# Recognition of the mannose transporter subunit EIIAB by a minibinder

The target was the mannose-specific EIIAB component (EIIAB-Man) of the phosphotransferase system, which bacteria use to import and phosphorylate sugars. The sequence shown may represent a single domain.

Target sequence: MAISFVRIDDRVIHGQLVTRWARELPCDGIVAIDDEVAADPLLSQVMIGAVPDTKVWLFDVATAIAKLPKVIASDKRYFVIGKSPVTLQRLCAAGISLENHNGKINVGPMSAREQTTTIGPNQSVTAQEIAAFDYLAGLGHEIDFRLVPDASHYSWADAQKKLK

The starting binder was a helical protein of 81 residues: DFDFYELLNFIKKVRIPDKIKILLLKFAYFDDFAKFFSIEELRILIDFAEKQAKNSEYGPLFKRFKEILEEILREREREQQ

A model of the two together, with the target as the first chain:
């Protein structure tokens, strides 16, 4: 299975966190998916530099939909990282499978923003993001809120209790 | 403790020189930013943060940022003897 890890992180590639996961899971490269990052050459340059020993492909969502089927067919191991659950929902709605060796959709930081509800110490979500998590869970994905491999964690079911 | 989301909002909304933008982005994204910055880069960022702390709606953000950078600078100066 070419996808070894699927993560949501509001910085997409967060060097301090992604390197911790890369020590635990096979990673020949990272597919980072975000429309805004893909369109910003300075941000893209910095983001690639944050993981100097690992090849990074930065795609907008449309390019990811076109390219991921070939990546998935590879004999290499890839991390797939998006900024939000909405990003992952867009991939799945276009027919991309997020089945991965780790068996979960991992969720890293999601900062407090306008119109967010806090569901954990490092995660705040909008109504659109809640709907996207429900969509992903409805496809059968287990969603695991955990910053690094040895951190405390909670499930989407736990988070839903806080949303009432 | 440090509001990286607000820093990234600042970078998006406020026009700043590309050299400053790159340094701020490195601060936000690199895993060991204390070791990435030269003393000269730290002083550039401290000066920038001091100006922003006094003259922008992002004042509290840059007051905190300046404090972080000054601690890094003090540690680096001790290490260089």
């Amino acid at each position: 299975m070419a996808i070894s890890f699927v993560r949501i992180d509001d910085r997409v590639i967060h060097g301090q966190l992604v390197t911790r996961w890369a020590r635990e899971l096979p990673c020949d490269g990272i597919v980072a998916i975000d429309d805004e990052v893909a369109a910003d050459p300075l941000l893209s340059q910095v983001m690639i530099g944050a993981v100097p020993d690992t090849k990074v492909w930065l795609f907008d969502v449309a390019t990811a939909i076109a390219k991921l089927p070939k990546v998935i067919a590879s004999d290499k191991r890839y991390f797939v990282i998006g900024k939000s659950p909405v990003t992952l929902q867009r991939l799945c709605a276009a027919g991309i499978s997020l089945e991965n060796h780790n068996g979960k959709i991992n969720v890293g930081p999601m900062s407090a923003r306008e119109q967010t509800t806090t569901i954990g110490p490092n995660q705040s979500v909008t109504a659109q993001e809640i709907a996207a998590f429900d969509y992903l869970a409805g496809l059968g994905h287990e969603i695991d809120f955990r910053l690094v491999p040895d951190a405390s964690h909670y499930s989407w079911a736990d988070a839903q209790k806080k949303l009432k | 403790d440090f509001d990286f989301y607000e820093l990234l909002n600042f970078i998006k909304k406020v026009r700043i020189p590309d050299k400053i933008k790159i340094l701020l982005l490195k601060f936000a994204y690199f895993d060991d930013f204390a070791k990435f910055f030269s003393i000269e880069e730290l002083r550039i960022l401290i000066d920038f943060a001091e100006k922003q702390a006094k003259n922008s709606e992002y004042g509290p953000l840059f007051k905190r940022f300046k404090e972080i950078l000054e601690e890094i600078l003090r540690e680096r100066e001790r290490e260089q003897q």

The site on the target combined a nonpolar helical patch (Leu42, Leu43, Val46, Met47, Gly49 and Ala50) with the stretch from Asp10 to Gln16. Glu36, Asp40, Ser111 and Arg113 added polar groups. The binder faced this surface with its first two helices and the loop that followed them.

Every structure and binding outcome described here was computed rather than measured. Each candidate carried several swaps in the binder and was compared with the parent sequence, the best design up to that point.

## 1. Positions 4 and 28

Swapping Phe4 to Tyr and Ala28 to Val was predicted to be neutral, and the parent sequence stayed. In the first helix, Tyr4 lay against the target's Arg11 as Phe4 had. In the second, Val28 kept the backbone hydrogen bond to that arginine and added packing against it, while binder Tyr29 reached the target's Val46. The extra contacts brought no evident gain.

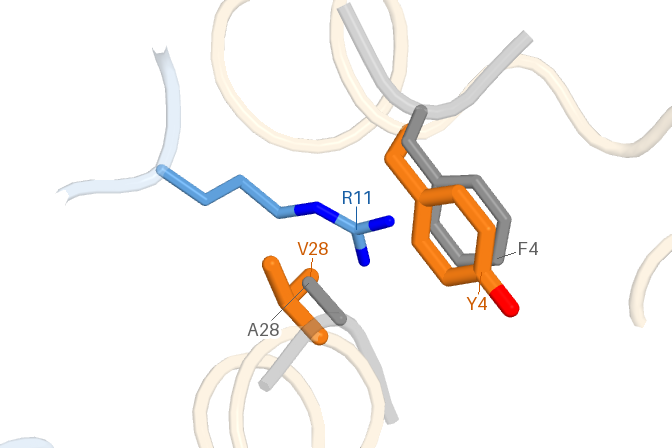
Phe4 to Tyr and Ala28 to Val beside target Arg11, with old side chains gray, new ones orange and target residues blue. Each close-up shows one of several predicted models, with close polar atoms joined by dashes; some don't hold up in repeat predictions, and the text doesn't count them.

## 2. Positions 26, 29 and 31

With Lys26 to Arg, Tyr29 to Trp and Asp31 to Glu, the modelled interface deteriorated. No reliable pose emerged, and the swaps were dropped. Lys26 had only grazed the target, but Tyr29 had packed against its Arg11, Leu43 and Met47, and the backbones of Tyr29 and Asp31 had hydrogen-bonded to its Gly15 and Gln16, respectively. Larger side chains may have disturbed this close approach.

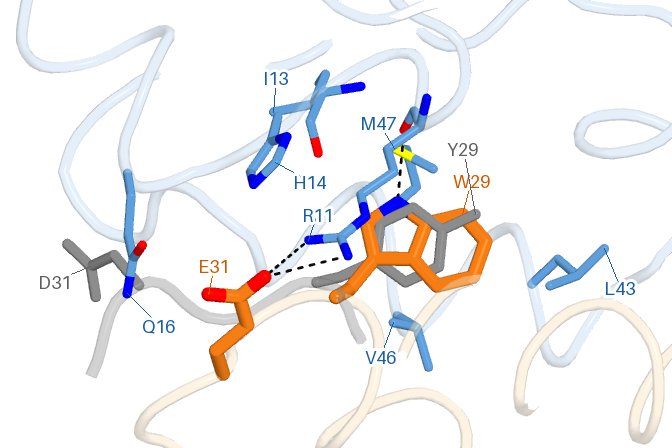
Tyr29 to Trp and Asp31 to Glu among target residues including Arg11, Gln16, Leu43 and Met47.

## 3. Positions 9 and 25

The candidate with Asn9 to Gln and Leu25 to Ala was predicted to bind far more tightly and became the parent sequence. Position 9 made no lasting contact in either form. Leu25, in the second helix, had touched the target's Leu43 and Val46, whereas Ala25 touched only Val46. Binder Lys21 now reached Leu43 and Ile22 reached Val46, although Tyr29 lost its packing on Arg11 and Leu43. The smaller side chain plausibly let the helix settle onto the nonpolar patch, but that swap was not tested alone.

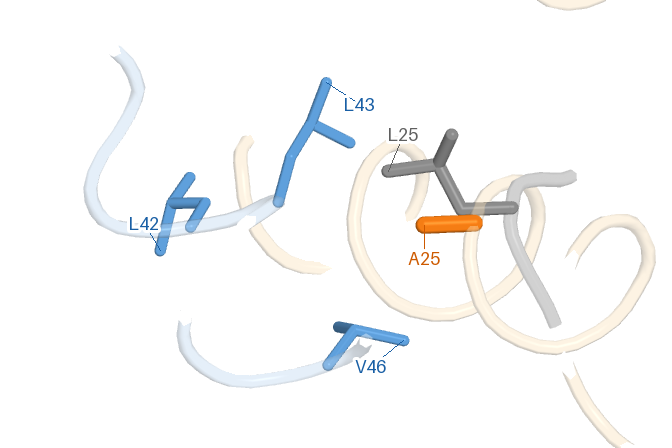
Leu25 to Ala facing target Leu42, Leu43 and Val46.

## 4. Positions 4 and 22

After Phe4 to Glu and Ile22 to Val, the modelled interaction got much weaker, and the candidate was discarded. Glu4 formed a salt bridge with the target's Arg11, and binder Tyr5 and Leu8 gained contacts. However, Val22 scarcely reached the target's Leu42 and Val46, which Ile22 had covered, and binder Lys12 came near the like-charged target Lys83. The salt bridge apparently could not offset lost packing and possible repulsion.

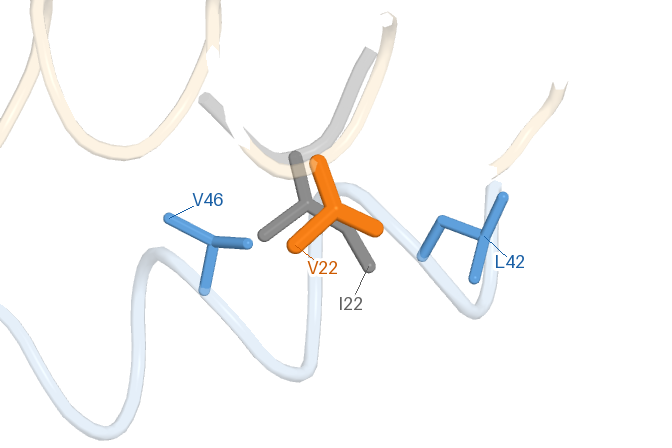
Ile22 to Val beside target Leu42 and Val46.

## 5. Positions 4, 8 and 31

Together, Phe4 to Leu, Leu8 to Val and Asp31 to Lys were predicted to be strongly deleterious, and none was kept. The complex could not be placed with confidence. The first two swaps shrank side chains near the target's Arg11, and the third reversed a charge in the loop resting on its Gly15 and Gln16. Any of them could have been responsible.

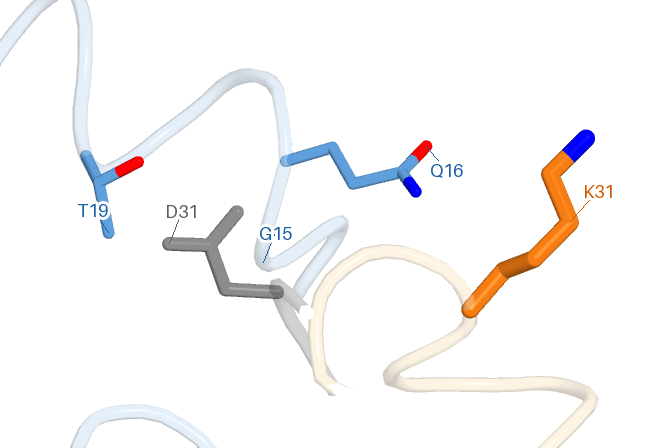
Asp31 to Lys, laid onto the parent's pose, near target Gly15, Gln16 and Thr19.

## 6. Positions 21 and 28

Lys21 to Phe with Ala28 to Leu gave a candidate predicted to bind far more weakly. It had no dependable pose and was set aside. Lys21 had paired its charge with the target's Asp40 while packing on Leu42 and Leu43, and phenylalanine could not supply that charge. Leucine may also have been too large where the binder's backbone met the target's Arg11.

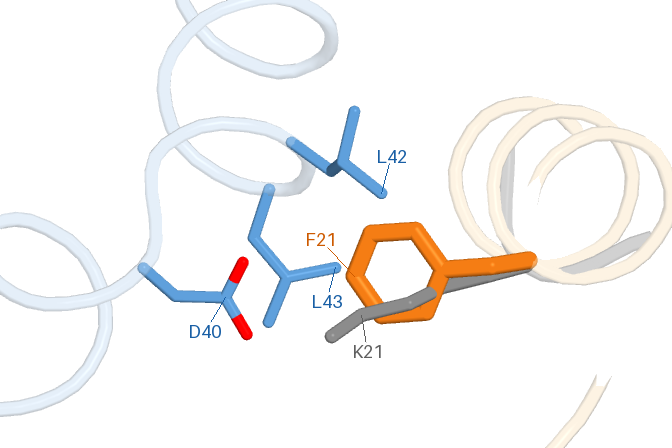
Lys21 to Phe, laid onto the parent's pose, near target Asp40, Leu42 and Leu43.

## 7. Positions 18, 21 and 29

When Asp18 went to Ser, Lys21 to Met and Tyr29 to Glu, the modelled interface deteriorated sharply, so the parent sequence stood. The binder's placement became uncertain. Asp18 had rested on the target's Leu42, and methionine could not replace the salt bridge to its Asp40. Glutamate also brought a charge to where the ring had met the target's nonpolar Met47, probably a poor match.

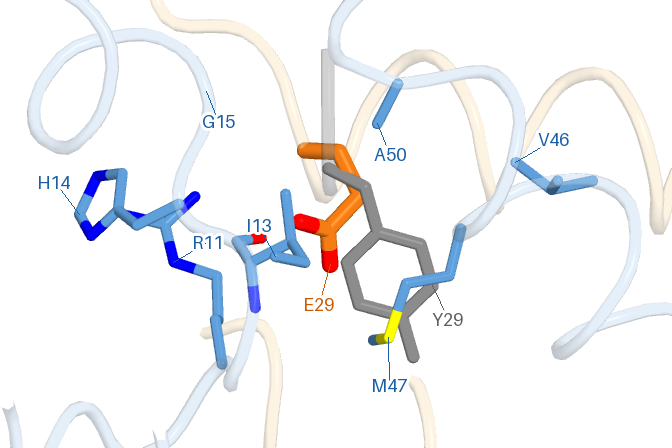
Tyr29 to Glu, laid onto the parent's pose, with target residues including Gly15, Val46 and Met47.

## 8. Positions 4, 11 and 28

The swaps Phe4 to Ala, Ile11 to Ala and Ala28 to Val made the modelled interaction much weaker and were rejected. No convincing pose remained. Valine had been tolerated in candidate 1, so suspicion fell on the alanines, which removed the side chains lying against the target's Arg11 and Leu43.

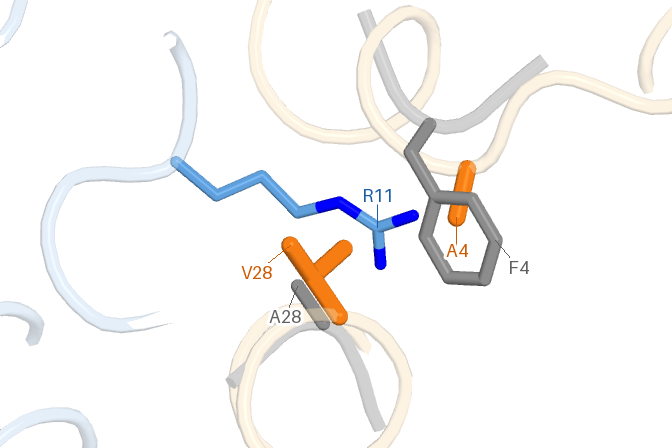
Phe4 to Ala and Ala28 to Val around target Arg11.

## 9. Positions 29 and 30

Changing Tyr29 to Lys and Phe30 to Val was predicted to be highly deleterious. The candidate lacked a trustworthy pose and went no further. At the end of the second helix, these rings had covered the target's Met47, Val46, Gly49 and Ala50. A charged chain and a short branched one were presumably poor substitutes on so nonpolar a surface.

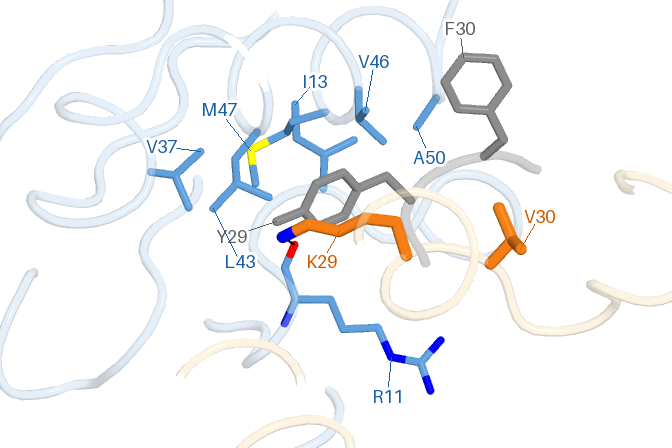
Tyr29 to Lys and Phe30 to Val with target residues including Val46, Met47 and Ala50.

## 10. Positions 4, 12 and 36

With Phe4 to Tyr, Lys12 to Leu and Phe36 to Pro, the modelled interface improved, and this candidate became the parent sequence. Tyr4 stayed on the target's Arg11, and Pro36 gave up a marginal loop contact with its Pro52. Leu12, in the first helix, traded a salt bridge with the target's Glu36 for packing on both Glu36 and Leu43. Binder Leu8 gained contact with Arg11, and Tyr29 replaced Lys21 against Leu43. Exposed salt bridges compete with water, so nonpolar burial may have been worth more, although the swaps were not separated.

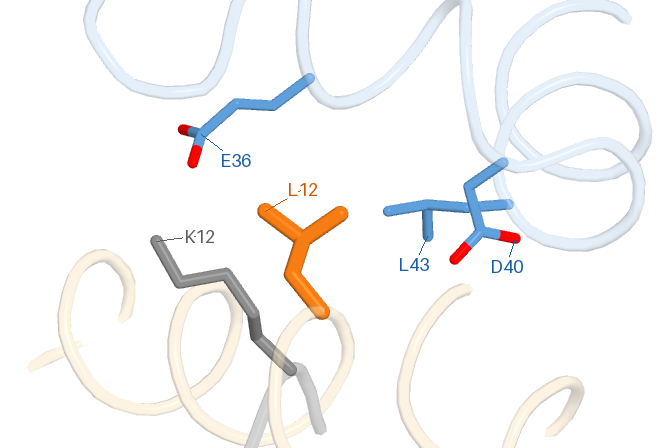
Lys12 to Leu near target Glu36, Asp40 and Leu43.

## 11. Positions 8 and 28

A candidate carrying Leu8 to Gln and Ala28 to Val was predicted to bind more tightly and was adopted as the parent sequence. Gln8 kept the packing on the target's Arg11, and its amide added a hydrogen bond to the backbone of target Asp10. Val28 again packed on Arg11 while holding its backbone hydrogen bond. Binder Phe33 reached the target's Gln16, Lys21 regained Leu43, and Tyr29 shifted from Leu43 to Val46. Candidate 1 had included Val28 without benefit, which hinted at a role for Gln8, though the background differed.

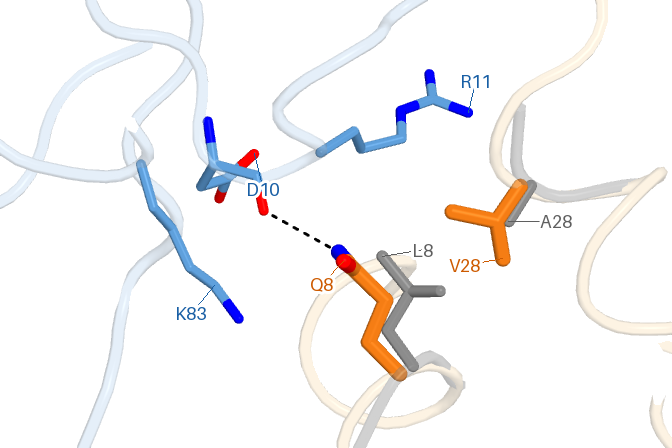
Leu8 to Gln and Ala28 to Val near target Asp10, Arg11 and Lys83.

## 12. Positions 3 and 43

Asp3 to Asn and Arg43 to Lys left the modelled interaction essentially unchanged and were not retained. Asn3, ahead of the first helix, merely brushed the target's Ser111 and Ala112, and position 43, in the third helix, made no stable contact. Binder Phe33 slipped off the target's Gln16 without apparent cost.

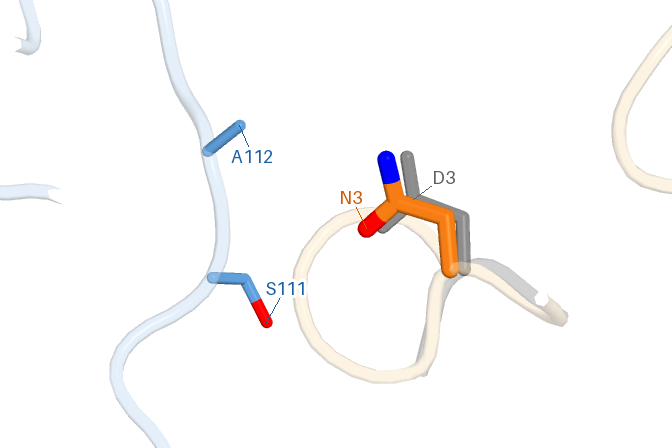
Asp3 to Asn beside target Ser111 and Ala112.

## 13. Positions 18 and 26

On swapping Asp18 to Trp and Lys26 to Tyr, the binder was predicted to bind much more weakly, and the parent sequence was kept. No pose was well supported. The original residues had lain against the target's Leu42 and Val46, respectively, and bulky rings may have crowded the second helix away.

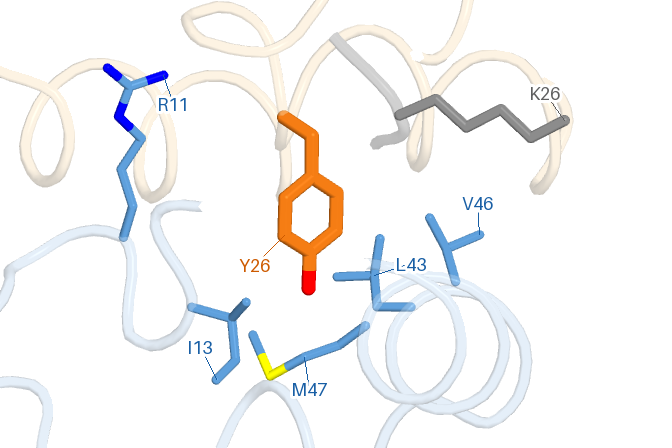
Lys26 to Tyr, laid onto the parent's pose, with target residues including Leu43, Val46 and Met47.

## 14. Positions 22, 25 and 30

Ile22 to Pro, Ala25 to His and Phe30 to Val caused the modelled interface to deteriorate severely and were abandoned. The binder found no clear position. All three original residues had packed on the target's Val46. Proline tends to break helices, histidine restored bulk at position 25, and valine offered less surface than a ring, so each was a plausible cause.

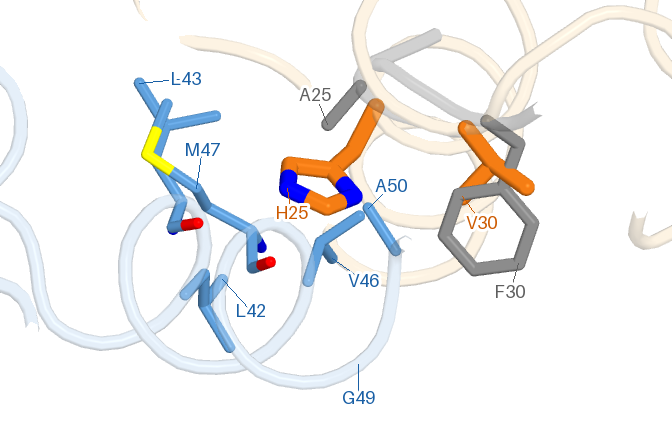
Ala25 to His and Phe30 to Val, laid onto the parent's pose, with target residues including Leu43, Val46 and Ala50.

## 15. Positions 5 and 12

The pairing of Tyr5 to Phe with Leu12 to Lys was predicted to be deleterious and was not carried forward. Phe5 preserved the packing on the target's Ser111 and Arg113. Lys12 recovered the salt bridge to its Glu36 but lost the contact with Leu43. Like candidate 10, this suggested that packing served position 12 better, though the missing tyrosine hydroxyl could also have mattered.

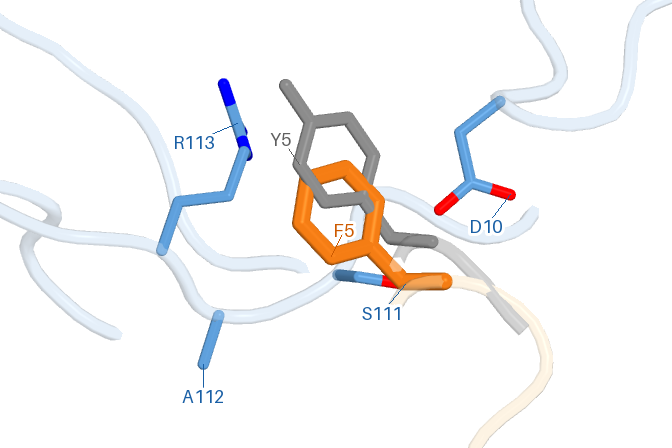
Tyr5 to Phe near target Asp10, Ser111, Ala112 and Arg113.

## 16. Positions 21, 35 and 65

Lys21 to Arg, Lys35 to Arg and Phe65 to Leu were together predicted to be neutral, leaving the parent sequence in place. Arg21 maintained the salt bridge to the target's Asp40, though not the packing on Leu43. Loop position 35 and position 65, in the fourth helix, had no persistent target contact before or after.

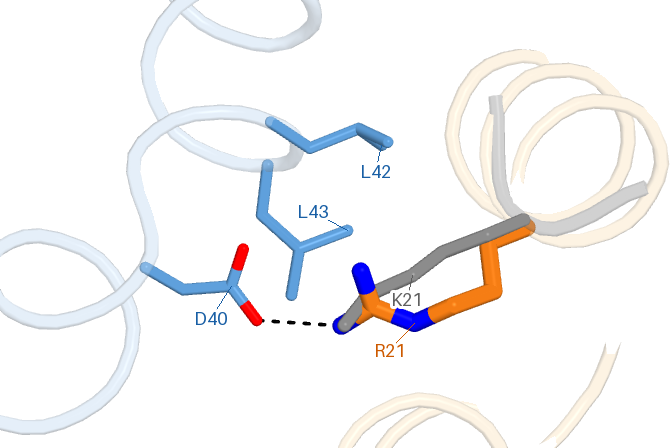
Lys21 to Arg near target Asp40, Leu42 and Leu43.

## The resulting design

Candidate 11 was the best overall. It had a confidently modelled interface and was predicted to bind far more tightly than the starting binder. It carried Tyr4, Gln8, Gln9, Leu12, Ala25, Val28 and Pro36 in place of the original residues.

Final sequence: DFDYYELQQFILKVRIPDKIKILLAKFVYFDDFAKPFSIEELRILIDFAEKQAKNSEYGPLFKRFKEILEEILREREREQQ

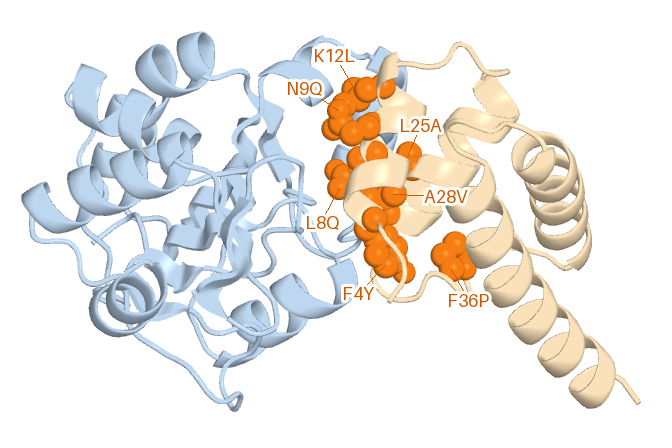
The final complex, with the target pale blue, the binder pale orange and side chains that differ from the start as orange spheres.

## What the target asked of a binder

Because swaps came in groups, the preferences at single positions remained inferences. On the target's nonpolar patch, the predictions favored a close fit: leucine at binder position 12 and isoleucine at 11 against Leu43, isoleucine at 22 against Leu42 and Val46, and a small alanine at 25. They also favored keeping Tyr29 and Phe30 over the stretch from Val46 to Ala50.

Around the target's Arg11, the better models had an aromatic ring at binder position 4, glutamine at 8 to reach the Asp10 backbone, and alanine or valine at 28. Binder Tyr5 lay on Ser111 and Arg113, while the backbone at 28, 29 and 31 hydrogen-bonded to Arg11, Gly15 and Gln16. Either lysine or arginine at 21 suited the target's Asp40.

The predictions disfavored candidates that removed this positive charge, added bulk at binder positions 18, 25 or 26, trimmed 11, 22 or 30, replaced Tyr29 or Asp31, or put proline in the second helix. Salt bridges at positions 4 and 12 were not favored over packing.